Student: A loop methionine, with the binder's aromatic rings gathered around it, marks this site on the AAA+ ATPase domain-containing stage III sporulation protein AA from a Tissierellia bacterium.

The target sequence is: MKLDSISIYDNVLEYICLELSRPLGKIQNKYKENIEEIRLRTGMPLNVYLKGGNYFVSLDGELSKNVEKALLVKPDYIHKTFQLISNYSIYAFQEEIKNGFITLKGGHRVGIGGKVLYGSGGIETIRNISSLNIRIAREKIGISNNIIQYIIDYNTSISKTSVLIPILC

The starting 80-residue minibinder is: DDEDELIELARNMARNFQEYLETGDEEAAERLLEYYERFQRVYYGDEDLDIDYDFEDEEDFQNYLLFAYYLGKEFEREQQ

Co-folded model of the target and the binder:
């Protein structure tokens, strides 16, 4: 069975803390099916990416180009959301953190911005996670997502690959 | 006290935003964001708080400057 675009979006919200997932869930269904990315940046307005560009999200789920009423992404929202995400990918965690992203069930990608501390036996802790960029996969893992992964490795030097520049998302 | 520091930070954010609007001086925009980061650290009591200023394009950059300005102005208004 194929999940419809709205169900795919709503499934992604389960990885996001309630303070953000509630406003994101109030977005009108016609927009939910076209949302490609949810951007969570500490201290910044909550925004989503659709065809037509970035839109800010208010507490009431309204999309706008006007930043004034946008919901502030507070530091603890990032922490809570990361905790939810980490519950689903614990044993692959260290390698994904080195690459700067985590893959969720369904092929969704979470880009991680922040500082990671390493110990002698690997990742000791994650400190100062400042951003989580969630890319929603709406088809079987598409060619663009795979190409983005290979391209991203080029500029960040996260892994050894000859594929170019990280996709700027 | 923290409230006095937050008010002064918000005022410095507004000052630098106005300078940026009037002159186009990118250094004023950078000072605004430095004050904003410090504002957030003081407000949340978290000296390790870090804001990722990785902007996609000029529009994204200007929207965040405007957002920081609005947040500071709302804080000042609430202190009255």

How do they fit together?

Tutor: That methionine is target Met44, and the rings are binder Tyr53, Phe55, Tyr64 and Phe67. Nearby, binder Glu56 and Asp60 pair with target Arg39 and Arg41. These structures, and every verdict on binding, are computed rather than measured. Each mutant is made from the reference, the best binder so far, and compared with it.

Student: After D50E and E56D, does the binder bind more or less avidly?

Tutor: Apparently neither; predicted binding is about level, so the reference stays. In the binder's loop, the longer Glu50 reaches a salt bridge with target Lys115. The shorter Asp56 still pairs with target Arg39 but no longer rests against it, and binder Tyr53 leaves target Met44. Gains and losses may cancel.

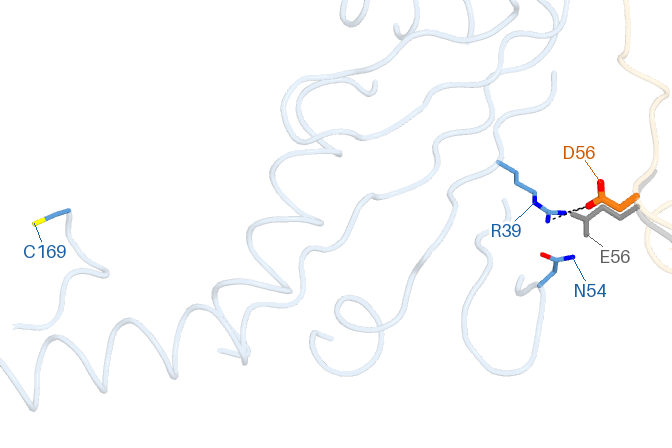
E56D beside target Arg39 and Asn54, with the old side chain gray, the new one orange and target residues blue. Throughout, dashed lines are the polar contacts of just the one model drawn; a bond that most other predictions lack is treated as absent in the text.

Student: If the reference acquires Q40R and D48E, which way does binding move?

Tutor: Sharply downward, by prediction. Binder Gln40 and Asp48 only graze target Gly43 and Asn128, and the mutant cannot be placed reliably. Such light contacts don't explain the drop.

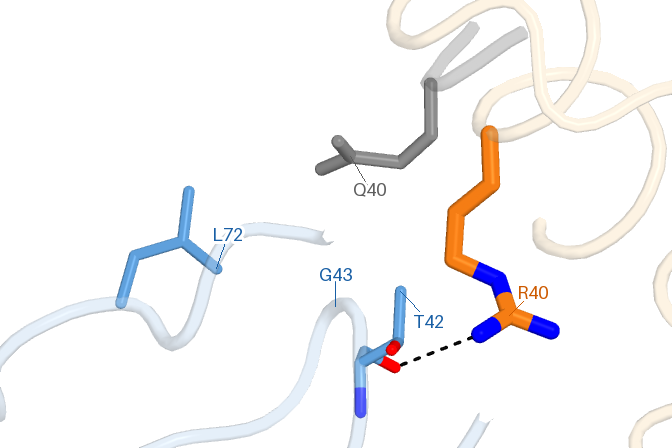
Q40R near target Thr42, Gly43 and Leu72.

Student: Is F55Y with E56S a gain or a loss?

Tutor: A large predicted loss, with no dependable docking. Tyrosine adds a hydroxyl where binder Phe55 meets target Met44, and serine removes the charge facing target Arg39. Either could be responsible.

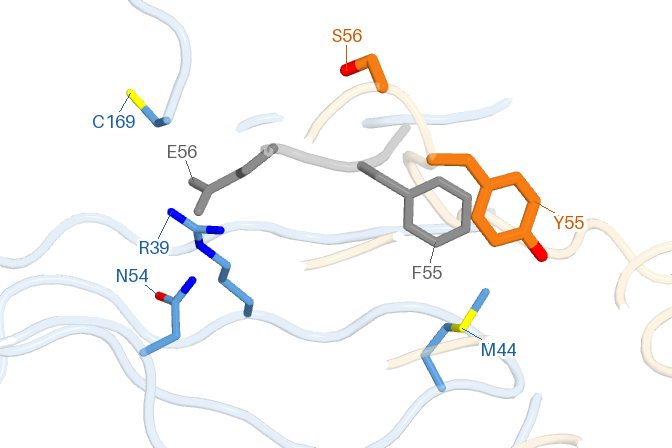
F55Y and E56S, overlaid on the reference pose, near target Arg39 and Met44.

Student: Do Y36H and Y64W strengthen or weaken the complex?

Tutor: They are expected to weaken it greatly, leaving its geometry uncertain. Binder Tyr36 hydrogen-bonds to the backbone of target Gly43, which histidine may not reach. Tryptophan may also be too bulky where binder Tyr64 meets target Met44.

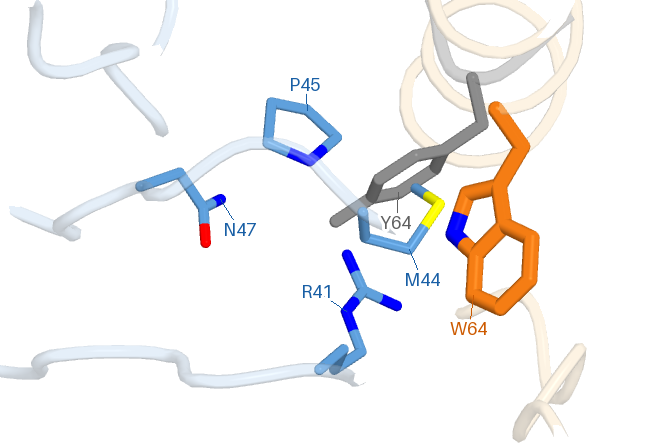
Y64W beside target Arg41, Met44 and Pro45.

Student: Is the E34G, Y64D mutant worth synthesizing for tighter binding?

Tutor: No, it is predicted to bind far worse, with no clear placement. Aspartate puts a charge where a ring lay against target Met44. Binder Glu34 has no lasting target contact, but glycine could loosen its helix.

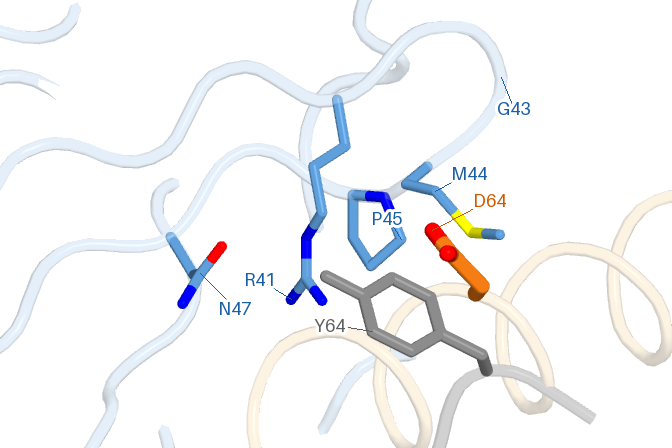
Y64D, overlaid on the reference pose, near target Met44 and Pro45.

Student: Is the mutant with Y44H, D48S and F67A better, worse or the same?

Tutor: Worse, as modelled. Binder Phe67 nestles among target Met44, Pro45, Val67, Ala70 and Leu72, of which alanine keeps only Pro45. Binder His44 lacks the tyrosine's contact with target Lys74, while binder Ser48 stays peripheral. The binder shifts, and its Tyr53 and Phe55 leave target Met44. Lost nonpolar packing plausibly outweighs a new salt bridge from binder Glu59 to target Lys65.

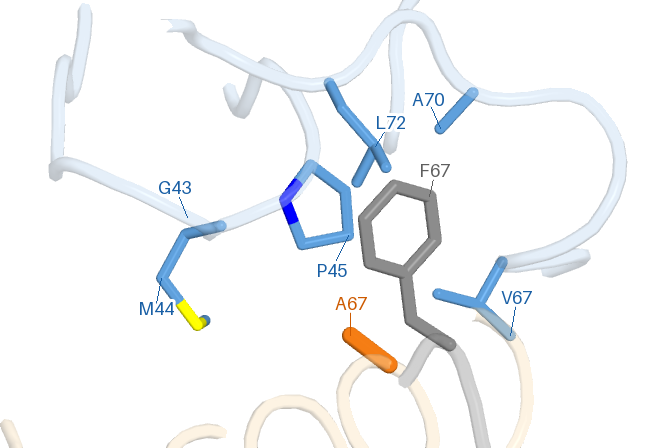
F67A among target Met44, Pro45, Val67, Ala70 and Leu72.

Student: After D48A, F55Y and F67Q, is binding more or less avid?

Tutor: Much less, the prediction suggests, and no trustworthy complex emerges. Polar glutamine probably suits the greasy patch around binder Phe67 poorly, although F55Y also appears in an earlier large loss.

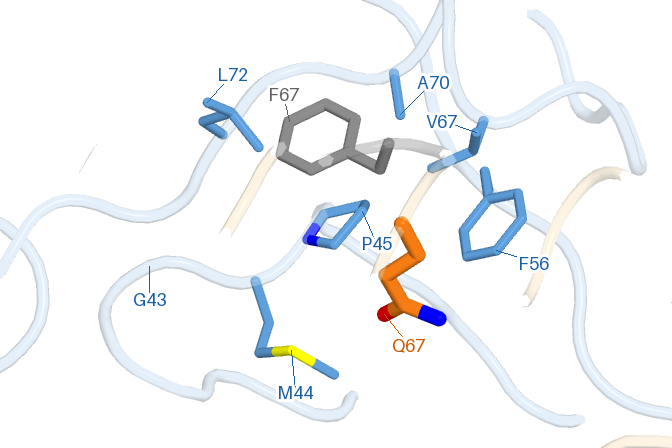
F67Q facing target Met44, Pro45, Val67 and Leu72.

Student: Suppose the reference acquires Y36I and E56S. Where does binding go?

Tutor: Far downward in the model, with the placement unresolved. Isoleucine cannot make the tyrosine's hydrogen bond to target Gly43, nor serine the salt bridge to target Arg39. Their effects can't be separated.

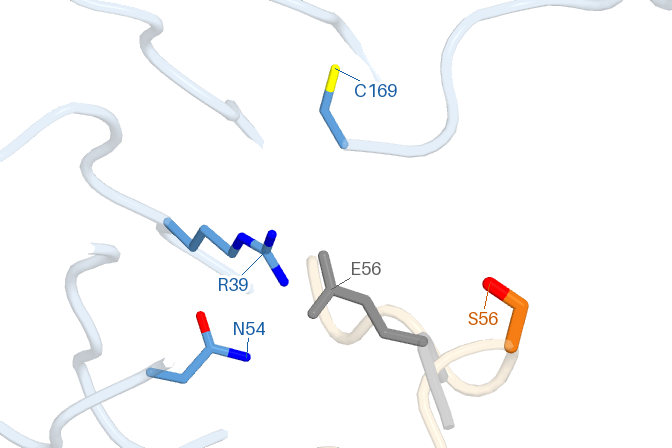
E56S, overlaid on the reference pose, near target Arg39 and Asn54.

Student: Is Q40K with D50N a gain or a loss?

Tutor: A heavy computed loss, without a reliable structure. Binder Gln40 and Asp50 only brush the target, so contacts explain little. Both mutations make the binder less negative, perhaps a drawback near the target's arginines and lysines.

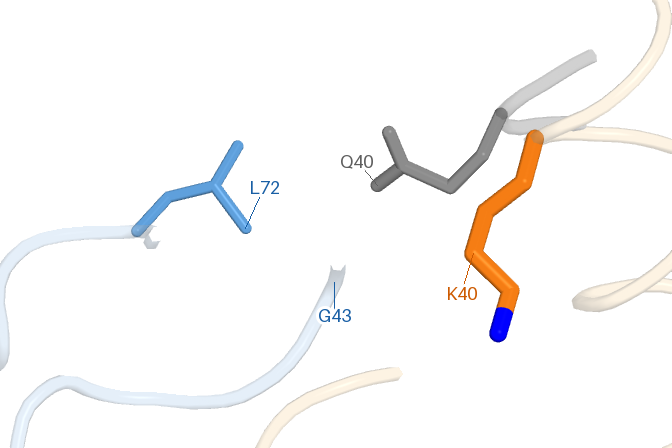
Q40K near target Gly43 and Leu72.

Student: Do Q40Y, L49Y and Y64S strengthen or weaken the complex?

Tutor: They weaken it, by prediction. Binder Tyr40 settles against target Gly43 and Pro75, and binder Tyr49 hydrogen-bonds to the backbone of target Thr42. But the binder moves: its Tyr44 trades target Lys74 and Pro75 for Leu72, and its Tyr53 leaves target Met44. Binder Ser64 still touches that methionine, though presumably covering less than a ring does.

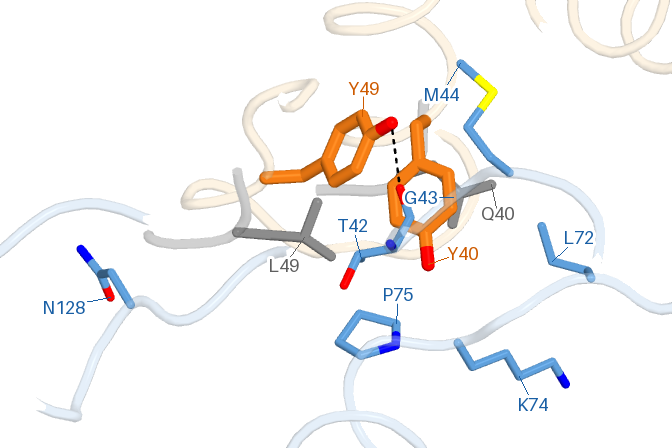
Q40Y and L49Y around target Thr42, Gly43 and Pro75.

Student: Is the D48N, I51V mutant worth synthesizing for tighter binding?

Tutor: Yes, likely; predicted binding improves, and it becomes the reference. Binder Asn48 still skims target Asn128, and binder Val51 lies against target Thr42 as isoleucine did. The loop sheds a charge and a little bulk, but these contacts don't explain the gain.

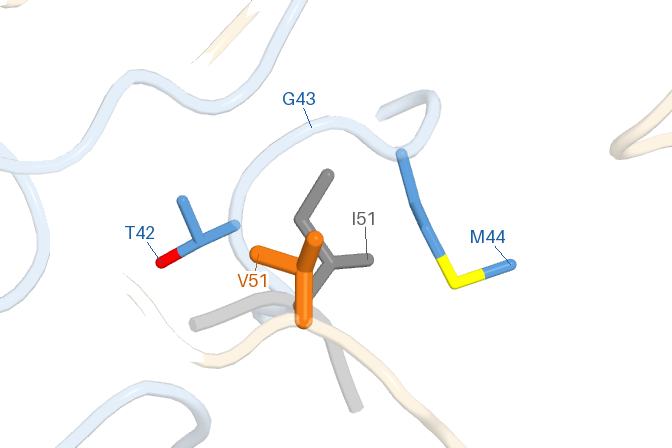
I51V beside target Thr42, Gly43 and Met44.

Student: Is Y44E with Y53E better, worse or the same?

Tutor: Far worse, as computed, with no credible docking. In this reference, binder Tyr44 rests on target Pro75. Binder Tyr53 lies against target Arg41, Thr42 and Met44 and hydrogen-bonds to the backbones of target Thr42 and Ser130. Glutamates probably cannot replace those broad ring surfaces.

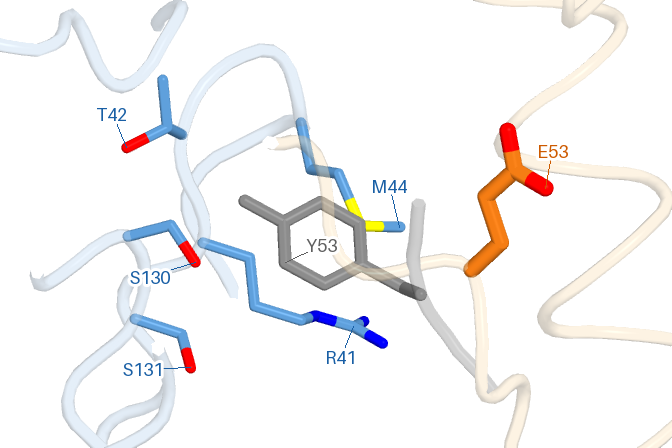
Y53E, overlaid on the reference pose, among target Arg41, Thr42, Met44 and Ser130.

Student: After Q40F and D52P, is binding more or less avid?

Tutor: Far less, in the prediction, and the binder's position is uncertain. Its Gln40 only skirts target Thr42 and Gly43, and its Asp52 has no steady partner, so the contacts leave this unexplained.

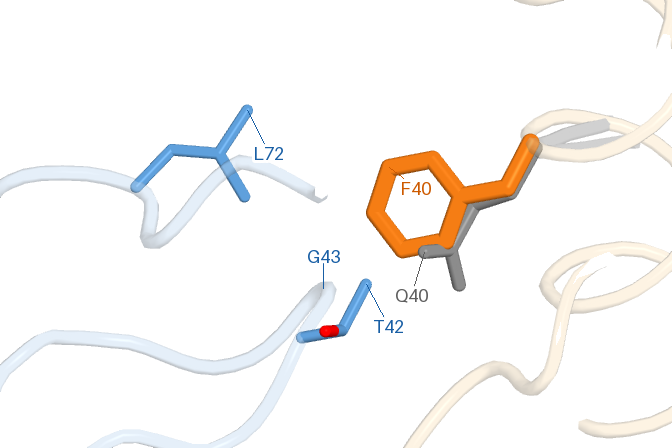
Q40F, overlaid on the reference pose, near target Thr42, Gly43 and Leu72.

Student: If the reference acquires V51I, D52P and L71Q, which way does binding move?

Tutor: Upward, by prediction, making this the new reference. The binder shifts, and its Pro52 sits against target Arg41, Thr42 and Ser131, while its Tyr53 releases the first two. Binder Leu49 gains target Thr42 as the restored Ile51 eases away, and binder Gln71 largely gives up target Leu72. Proline may both stiffen the loop and supply packing, but its contribution isn't isolated.

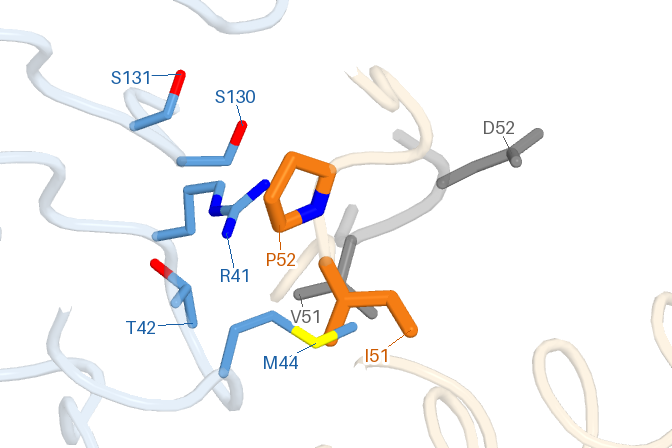
V51I and D52P beside target Arg41, Thr42 and Ser131.

Student: Is Q40F with L49I a gain or a loss?

Tutor: A predicted gain, and both mutations join the reference. Binder Phe40 covers target Gly43, Leu72 and Pro75, a largely nonpolar surface that glutamine hardly reached. Binder Ile49 keeps target Pro75 but drops Thr42, and binder Asn48 and Asp50 gain hydrogen bonds to target Asn128. Phe40 and Pro52 fared badly together earlier, so their value seems to depend on what occupies binder positions 49, 51 or 71.

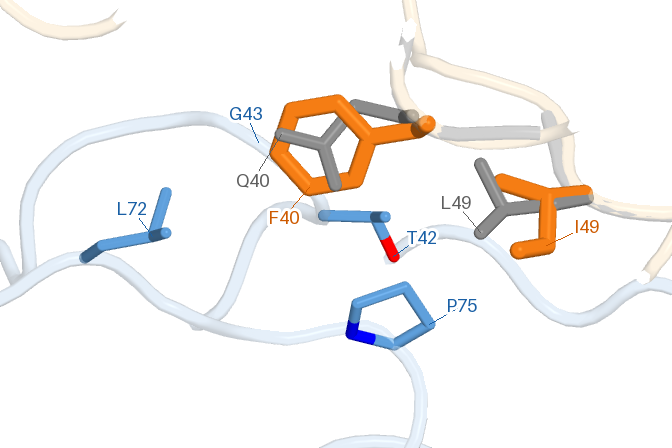
Q40F and L49I, with the old binder overlaid on the new pose, near target Gly43, Leu72 and Pro75.

Student: Do D60E, Y70L and Q79N strengthen or weaken the complex?

Tutor: Neither appreciably, as modelled, so the reference stands. Binder Glu60 keeps the salt bridge to target Arg41, binder Leu70 retains target Glu68 but loses Val67, and binder position 79 still has no steady contact. Binder Tyr64 gains target Arg41 and Pro45, perhaps offsetting the lost hydrogen bonds to target Asn128 and binder Phe55's departure from target Met44.

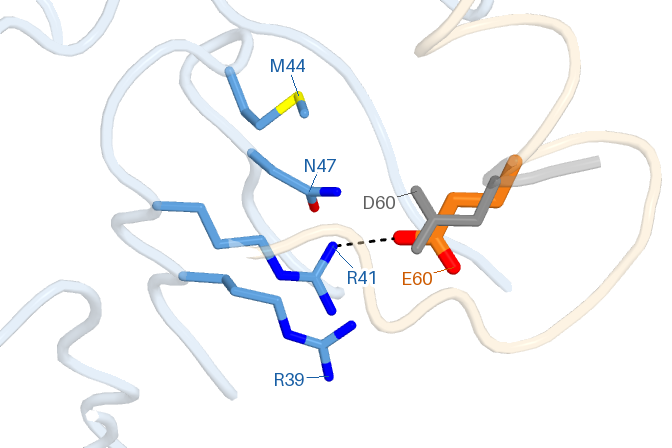
D60E near target Arg39, Arg41 and Met44.

Student: Which design is best overall?

Tutor: The one carrying Q40F, D48N, L49I, D52P and L71Q. Its modelled interface is confident, and it is predicted to bind far better than the start.

Its sequence is: DDEDELIELARNMARNFQEYLETGDEEAAERLLEYYERFFRVYYGDENIDIPYDFEDEEDFQNYLLFAYYQGKEFEREQQ

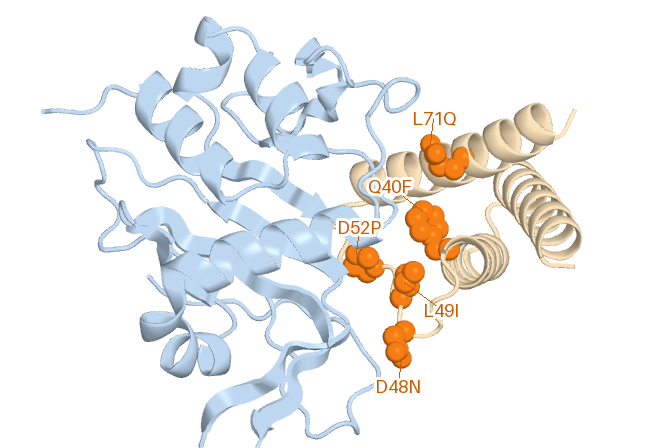
The whole final complex, with the target pale blue, the binder pale orange and side chains that differ from the start as orange spheres.

Student: What does this target want from a binder?

Tutor: The predictions favor rings at binder positions 55, 64 and 67 around target Met44, with binder Phe67 spanning the neighboring hydrophobic patch. They favor binder Tyr36 for reaching the backbone of target Gly43, and binder Phe40, Tyr44 and Ile49 over target Pro75. In the binder's loop, nonpolar Ile51 and Pro52 suit target Thr42, while acids at binder positions 50, 56 and 60 meet target Lys115, Arg39 and Arg41.

They disfavor mutants that swap the central rings for small or polar residues, or that put serine at binder position 56 or a positive charge at 40. Since all these mutations come in combinations, each preference is an inference that may change with the surrounding sequence.